Scientist: What is the target, and how does the starting antibody sit on it?

Colleague: The target is a DUF2958 family protein from Halanaerobium, possibly one domain of it. The structures are computed, and so are the binding changes, which come from how a structure prediction model scores each mutant's interface; nothing here is measured. Residues are numbered sequentially along each chain.

Target sequence: MKLLTKEIEKKLPAIEEAKNSENCIVQVKYFHPLSSWTWYVAGYTDDHFWGLVDGDFLETGLISLEELKSVKLLGLGVERDLHFEPKPMSEVRKEIQKTRR

Starting design, VH and VL: VH: EVQLVESGGGLVKPGGSLKLSCAASGFTSPYFIMSWVRQTPEKRLEWVAMIIEKVGETYYPDSVKGRFTISRDNAKNTLYLQMSSLRSEDTAMYYCARSSFEGYLEYWGQGTLVTVSS VL: DIQMTQSPASQSASLGESVTITCLASQTVDNQLAWYQQKPGKSPQLLIYAAHFLADGVPSRFSGSGSGTKFSFKISSLQAEDFVSYYCQQGFTVPYTFGGGTKLEIK

The two are predicted to dock like this:
Amino acid sequence: MKLLTKEIEKKLPAIEEAKNSENCIVQVKYFHPLSSWTWYVAGYTDDHFWGLVDGDFLETGLISLEELKSVKLLGLGVERDLHFEPKPMSEVRKEIQKTRR
Amino acid sequence: EVQLVESGGGLVKPGGSLKLSCAASGFTSPYFIMSWVRQTPEKRLEWVAMIIEKVGETYYPDSVKGRFTISRDNAKNTLYLQMSSLRSEDTAMYYCARSSFEGYLEYWGQGTLVTVSS
Amino acid sequence: DIQMTQSPASQSASLGESVTITCLASQTVDNQLAWYQQKPGKSPQLLIYAAHFLADGVPSRFSGSGSGTKFSFKISSLQAEDFVSYYCQQGFTVPYTFGGGTKLEIK
Repeated sequence: MKLLTKEIEKKLPAIEEAKNSENCIVQVKYFHPLSSWTWYVAGYTDDHFWGLVDGDFLETGLISLEELKSVKLLGLGVERDLHFEPKPMSEVRKEIQKTRR
Repeated sequence: EVQLVESGGGLVKPGGSLKLSCAASGFTSPYFIMSWVRQTPEKRLEWVAMIIEKVGETYYPDSVKGRFTISRDNAKNTLYLQMSSLRSEDTAMYYCARSSFEGYLEYWGQGTLVTVSS
Repeated sequence: DIQMTQSPASQSASLGESVTITCLASQTVDNQLAWYQQKPGKSPQLLIYAAHFLADGVPSRFSGSGSGTKFSFKISSLQAEDFVSYYCQQGFTVPYTFGGGTKLEIK
């Protein structure tokens, strides 16, 4: 599955713009079928995304596209949630907290 | 402060049983990939069990398959290794370890020693 | 099962030198190869994953390369704390398997 398309790249502001937004919009969600790790992407510059990472910790950070493409667990790679609808990062945080309770 | 703490090691006779525990803290994810890895007195590292909590799948090498069972209590955030029919070659330091999202062991506990001897 | 053959088993070197450790897989593991450091009395610590990515906080004097069946791990400009043990591990297929280890000793 292709993780970054031209359409997705056009939707994503630069990382600095996304980081400076009080309520940036998560445009893309990546996940792995066998892992709880989820990447909520709000910005893109060069080979890096920036967004909210729901992994070992729930935190914002840089996400290397090369690294994300290299992920393999039991032959399965990272996938893009084709049904994810863009929404503010604050709403994503609320949804994650609700499911962890 | 991520922490993995093993317990339950000790001296056991061949043919005996032992249950190891690994308490995990500092992680925010409700699902994870956990492994047990042992280090023999000869310093050889052997992966001996893995559980993928999201799908409930468990994996073992042939050397321990049928004798070891990995399990987890999600409510307690605790990983277990039930060992039975223990042999002298099972003598090792047993580590629990956590993979972030692949088969690489990013977080390790301090280990708990299991000695199988007459 | 994929057998990992790590060499050398032991290596002597001096401060400031460079060393290379190799792992040979009995069949392809693509790029799913990790390198660990283990200090005496401590658990292993991940240094390199996916053949060449440095784990967080790992100094740039450590590097990894290779794909398929042959992998190399290099330490440039050896520091005193680097004279410990190193292991490779394939993460391509279960059972995951480790190399036999390399003990790096100061000359």

Colleague: VH does most of the work. Its first CDR lies along the target's S36, D56 and F57, its second covers H32 to S35 and reaches L74, and its third puts R98 against D56 in a salt bridge and F101 against W37, W39 and V71. VL sits at the edge, with Q32 on K72, and Y49 and F53 by E66 and E67. This is the first reference.

Scientist: Start with VH Y59, in CDR-H2. Following Y59->F, how does the binder compare with the reference?

Colleague: It is predicted to bind comparably. Y59 packs on the target's L74, and F59 does the same. The hydroxyl makes no contact of its own in the model, so losing it probably costs little. The reference stays.

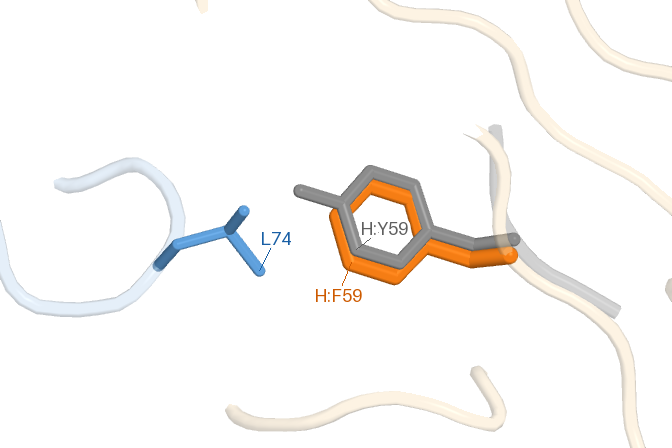
VH Y59->F beside the target's L74, with the old side chain in gray, the new one in orange and the target in blue. These views use one predicted model apiece and draw its polar contacts as dashes; the description keeps to bonds found in a majority of the models.

Scientist: Is the Y59->D mutant worse at binding than the reference?

Colleague: Yes, it is predicted to be worse. D59 has no steady contact with the target, and nearby VH residues T28, K54 and Y107 each lose a contact too. A small, charged side chain is likely a poor partner for greasy L74. The reference is unchanged.

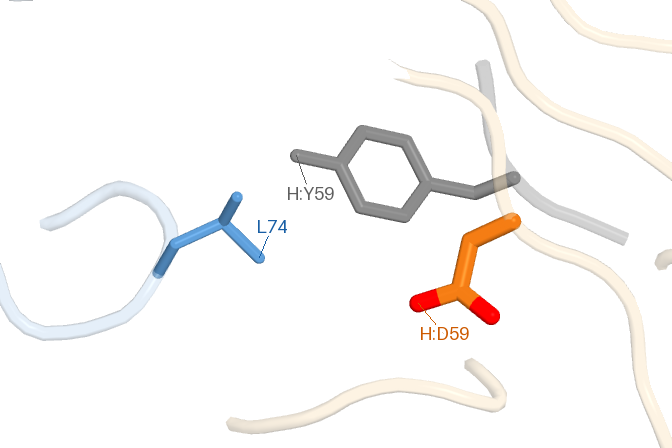
VH Y59->D beside the target's L74.

Scientist: Where does R98->Q, in CDR-H3 of VH, land relative to the reference?

Colleague: Far below it, by prediction. R98 forms a salt bridge with the target's D56. Glutamine is polar but uncharged, so it cannot replace that, and the model no longer places the mutant with confidence. The loss of charge is the likely reason. R98 stays.

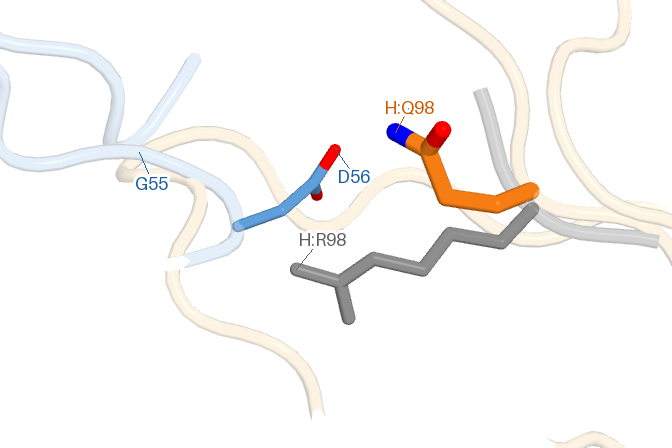
VH R98->Q, laid onto the earlier design's pose, near the target's G55 and D56.

Scientist: Is the binder improved by G26->R/Y107->K, both in VH?

Colleague: It appears not; predicted binding worsens greatly. G26, in CDR-H1, only grazes D56 and F57, while Y107, in CDR-H3, packs on D56 and hydrogen-bonds to it. Neither new side chain holds a steady contact, and V2, F27 and T28 lose contacts around the same patch. Extra positive charge near D56 evidently isn't enough, though the pair can't show which substitution does the harm. The reference holds.

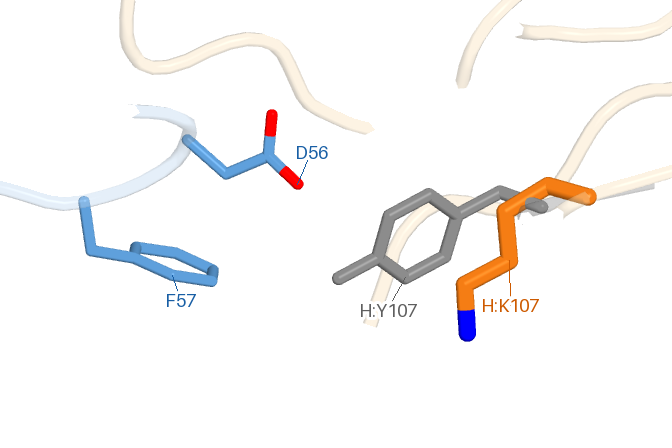
VH Y107->K near the target's D56 and F57.

Scientist: Does VH I52->G/VL Y96->W leave binding unchanged?

Colleague: No, predicted binding goes down, and by a lot. I52, in CDR-H2, packs on the target's L34; glycine has no side chain to do so. Y96, in CDR-L3, has only marginal contact with L73 and L74. The mutant has no trustworthy pose, so its contacts can't be read, and the two substitutions can't be separated. Neither is kept.

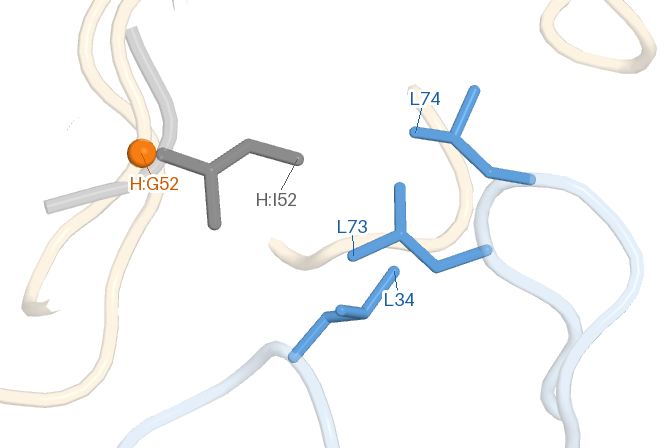
VH I52->G, laid onto the earlier design's pose, near the target's L34, L73 and L74.

Scientist: Does S100->R, in CDR-H3 of VH, retain, exceed or fall short of the reference's binding?

Colleague: It is predicted to exceed it. S100 packs on W37, bonds to it through its backbone, and hydrogen-bonds to D56. R100 keeps both W37 contacts and trades the D56 bond for a salt bridge with the target's E67. That new charge pairing probably outweighs the contacts lost at T28, I33 and Y107. This mutant becomes the reference.

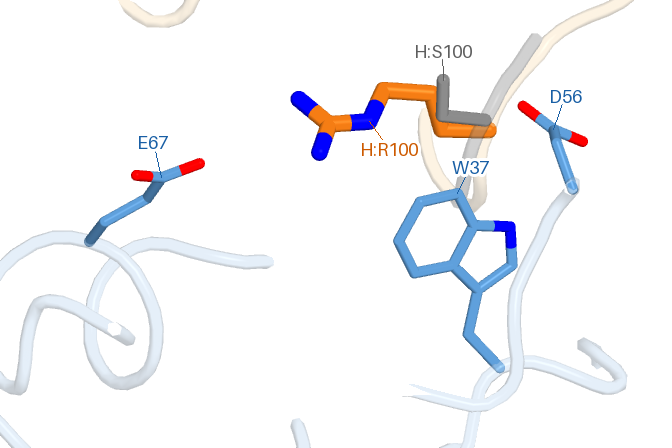
VH S100->R near the target's W37, D56 and E67.

Scientist: On that new reference, how does the binder compare following S29->N in CDR-H1 of VH?

Colleague: Its predicted binding is comparable. S29 hydrogen-bonds to the target's S36. N29 keeps that, adds a bond to the backbone of G55 and packs on the target's own R100, as does P30 beside it. T28 loses its bond to that arginine, which may offset the gain. S29 stays for now.

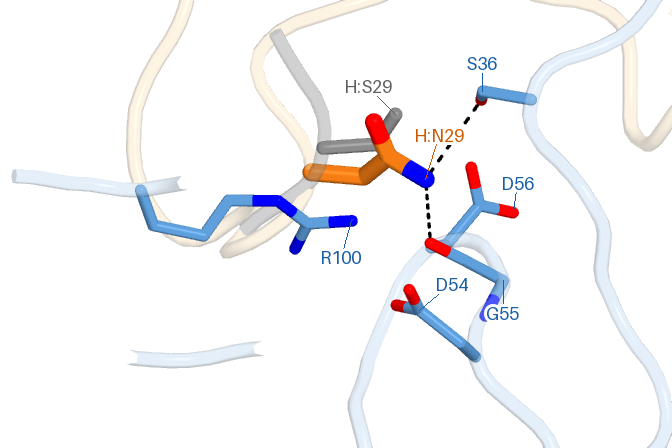
VH S29->N near the target's S36, D54, G55, D56 and R100.

Scientist: Is the VL V94->L mutant worse at binding than the reference?

Colleague: No, it is predicted to be equivalent. V94, in CDR-L3, has only slight contact with the target's L74, and the longer leucine packs on it properly. The match is greasy on greasy, but at this edge it seems to add little. V94 remains.

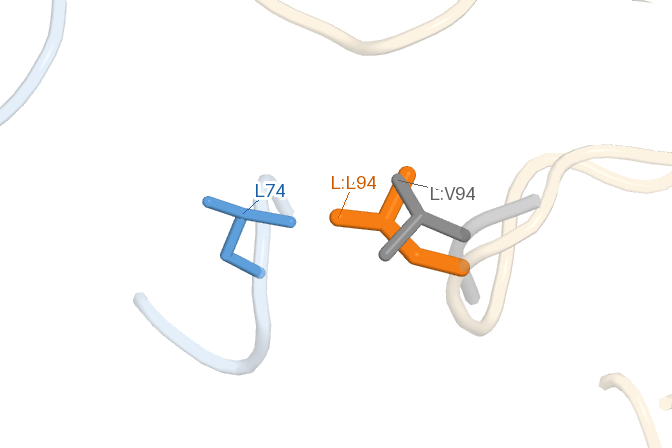
VL V94->L beside the target's L74.

Scientist: Where does T28->Y/I33->L, both in CDR-H1 of VH, land?

Colleague: On par with the reference, by prediction. T28 hydrogen-bonds to D56 and the target's R100. Y28 keeps the backbone pairing with D56 but swaps the side-chain bonds for packing on F57, L58 and R100. L33 packs on L73, which I33 only brushes, while K54 loses a bond to H32. Gains and losses may roughly cancel. The reference stands.

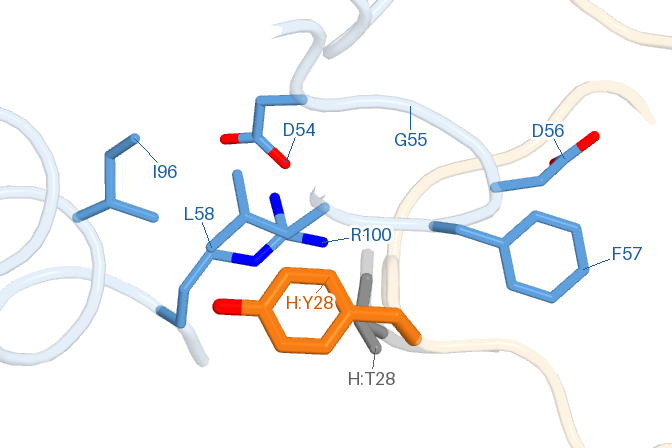
VH T28->Y near the target's D54, G55, D56, F57, L58, I96 and R100.

Scientist: Is the binder improved by R100->P in VH?

Colleague: It appears not; binding is predicted to be far worse. P100 still packs on W37, but the backbone bond there and the salt bridge with E67 are gone, and I52 and K54 lose contacts with L34, H32 and S35. Proline is uncharged and rigid, and both traits probably hurt. R100 stays.

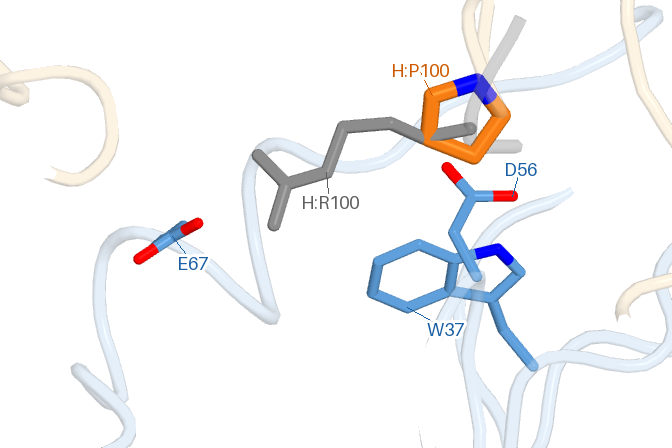
VH R100->P near the target's W37, D56 and E67.

Scientist: Does F101->A, next to it in CDR-H3, leave binding unchanged?

Colleague: No, predicted binding goes up. F101 packs on the target's W37, W39 and V71; A101 keeps the two tryptophans and gives up V71. R100 loses its backbone bond to W37, and T28 regains packing on F57. On balance the contacts don't explain the gain. Perhaps the smaller side chain simply fits more easily. F101->A is carried forward.

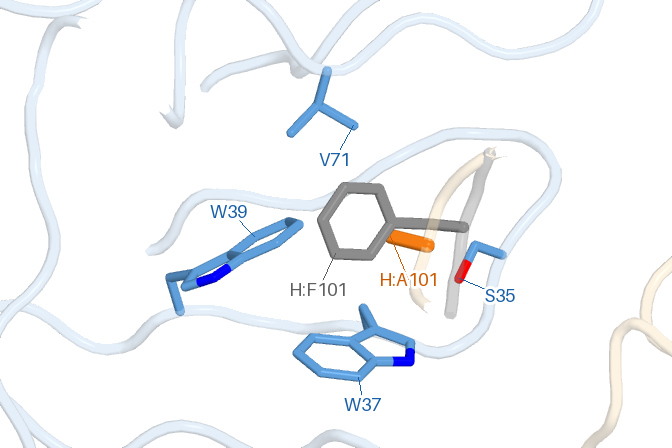
VH F101->A near the target's S35, W37, W39 and V71.

Scientist: S29->N can be asked again on this reference. Does it retain, exceed or fall short of its binding?

Colleague: It is predicted to retain it. N29 again bonds to S36 and to the backbone of G55, and packs on the target's R100. In exchange, S29's backbone pairing with D56 goes, along with T28's contacts to F57 and R100. As before, the trade looks even, and S29 stays.

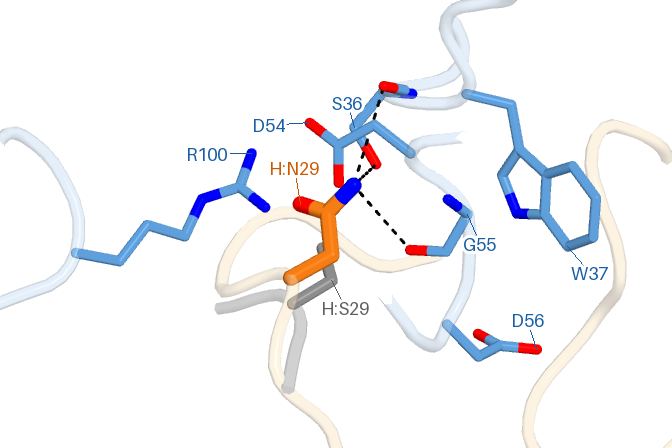
VH S29->N near the target's S36, W37, D54, G55, D56 and R100.

Scientist: Following S29->D/S99->A, both in VH, how does the binder compare with the reference?

Colleague: It is predicted to bind far worse. D29 keeps the bond to S36 but loses the backbone pairing with D56. S99, in CDR-H3, barely meets D56 either as serine or as alanine. R100 also stops packing on W37, and V94 on L74. Negative D29 close to negative D56 may be repelled, but this pair alone can't assign the blame. Both are dropped.

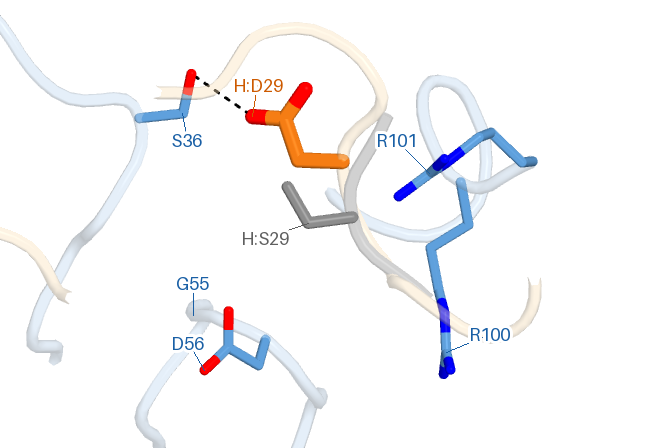
VH S29->D near the target's S36, G55, D56, R100 and R101.

Scientist: Is the Y31->N mutant, in CDR-H1 of VH, worse at binding than the reference?

Colleague: Yes, it is predicted to be worse. Yet N31 still packs on the target's S36 and even gains a backbone bond to it, so the listed contacts don't account for the drop. The loss of a large aromatic side chain is a possible cause. Y31 stays.

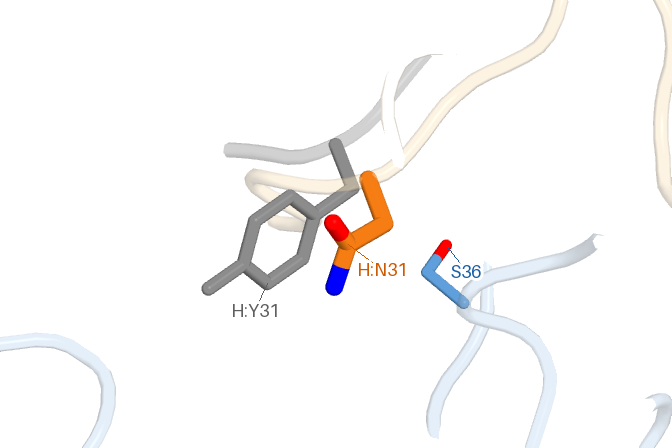
VH Y31->N beside the target's S36.

Scientist: Where does S29->N/S99->A, both in VH, land?

Colleague: Above the reference, by prediction. N29 bonds to S36 and the G55 backbone and packs on the target's R100, joined by P30. A101 gains a backbone bond to S35, while T28 and K54 each lose a contact. S29->N alone is level on this same reference, so the gain belongs to the pair, or to S99->A, which isn't tested alone. With S99->A present both times, N29 does far better than D29, so the aspartate looks like the problem in the earlier pair. This mutant is the new reference.

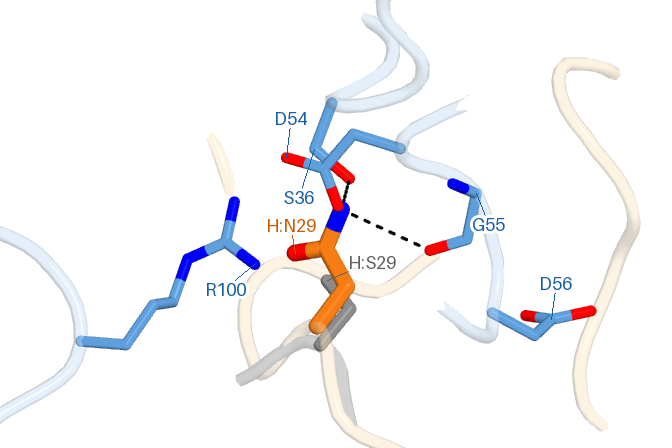
VH S29->N near the target's S36, D54, G55, D56 and R100.

Scientist: Is the binder improved by VH T28->E/VL H52->K?

Colleague: It appears not; no change is predicted. E28 keeps the backbone pairing with D56 and a bond to the L58 backbone, and packs on F57, but loses the bond to the target's R100. In CDR-L2, K52 turns H52's hydrogen bond with E66 into a salt bridge. That suits the charges, yet brings no visible benefit. The reference stays.

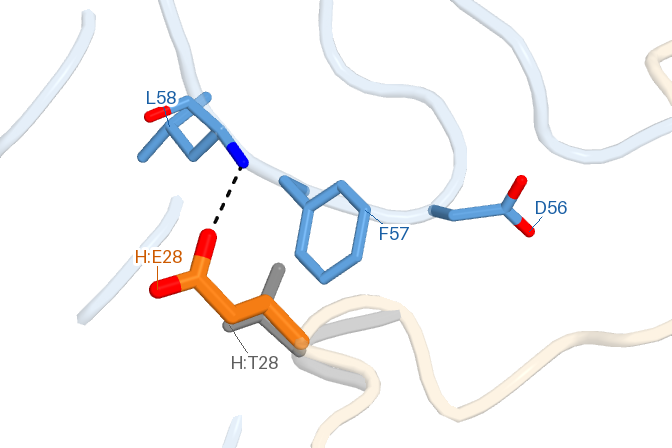
VH T28->E near the target's D56, F57 and L58.

Scientist: Does T28->E by itself leave binding unchanged?

Colleague: Yes, it is predicted to be unchanged. E28 makes the same contacts as in the pair, and N29 adds a backbone pairing with D56. Gains and losses again seem to balance, so T28 stays.

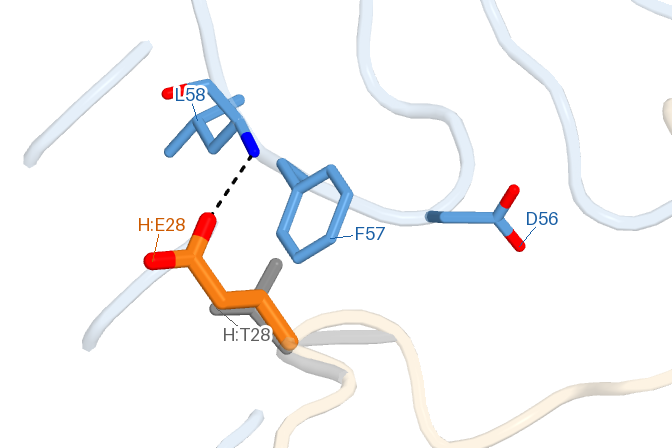
VH T28->E near the target's D56, F57 and L58.

Scientist: Which design is the overall best, then?

Colleague: The S29->N/S99->A mutant, which also carries S100->R and F101->A. All four substitutions are in VH; VL is as it started. It is predicted to bind far better than the starting design, with a confident modelled interface.

Final design, VH and VL: VH: EVQLVESGGGLVKPGGSLKLSCAASGFTNPYFIMSWVRQTPEKRLEWVAMIIEKVGETYYPDSVKGRFTISRDNAKNTLYLQMSSLRSEDTAMYYCARARAEGYLEYWGQGTLVTVSS VL: DIQMTQSPASQSASLGESVTITCLASQTVDNQLAWYQQKPGKSPQLLIYAAHFLADGVPSRFSGSGSGTKFSFKISSLQAEDFVSYYCQQGFTVPYTFGGGTKLEIK

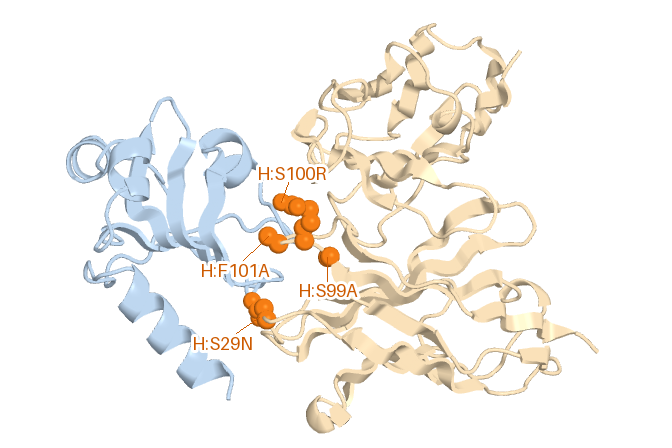
The whole final complex, with the target in pale blue, the binder in pale orange and the side chains that differ from the start as orange spheres.

Scientist: So what does this target want from a binder?

Colleague: The predictions favor positive charge from CDR-H3 against its acidic residues: R98 on D56, where glutamine fails, and R100 on E67, where arginine beats serine and proline does badly. Beside them, position 101 favors a small alanine over phenylalanine against W37 and W39.

Scientist: And the other two heavy-chain loops?

Colleague: Position 59 needs an aromatic against L74, tyrosine or phenylalanine, and not aspartate. Y31 is better kept than changed to asparagine. Position 29 takes serine or asparagine, but aspartate is best avoided near D56. Position 28 is tolerant: threonine and glutamate come out level, and so does tyrosine, though only tested alongside I33->L. I52 on L34 and Y107 on D56 look worth keeping, but each was changed only together with another residue, so that advice is tentative.

Scientist: Does the light chain matter?

Colleague: Its tested changes give little. V94->L is neutral, and H52->K adds nothing visible beside T28->E. Y96->W appears only in a failing pair, so it remains unresolved. The predictions favor putting the effort into VH.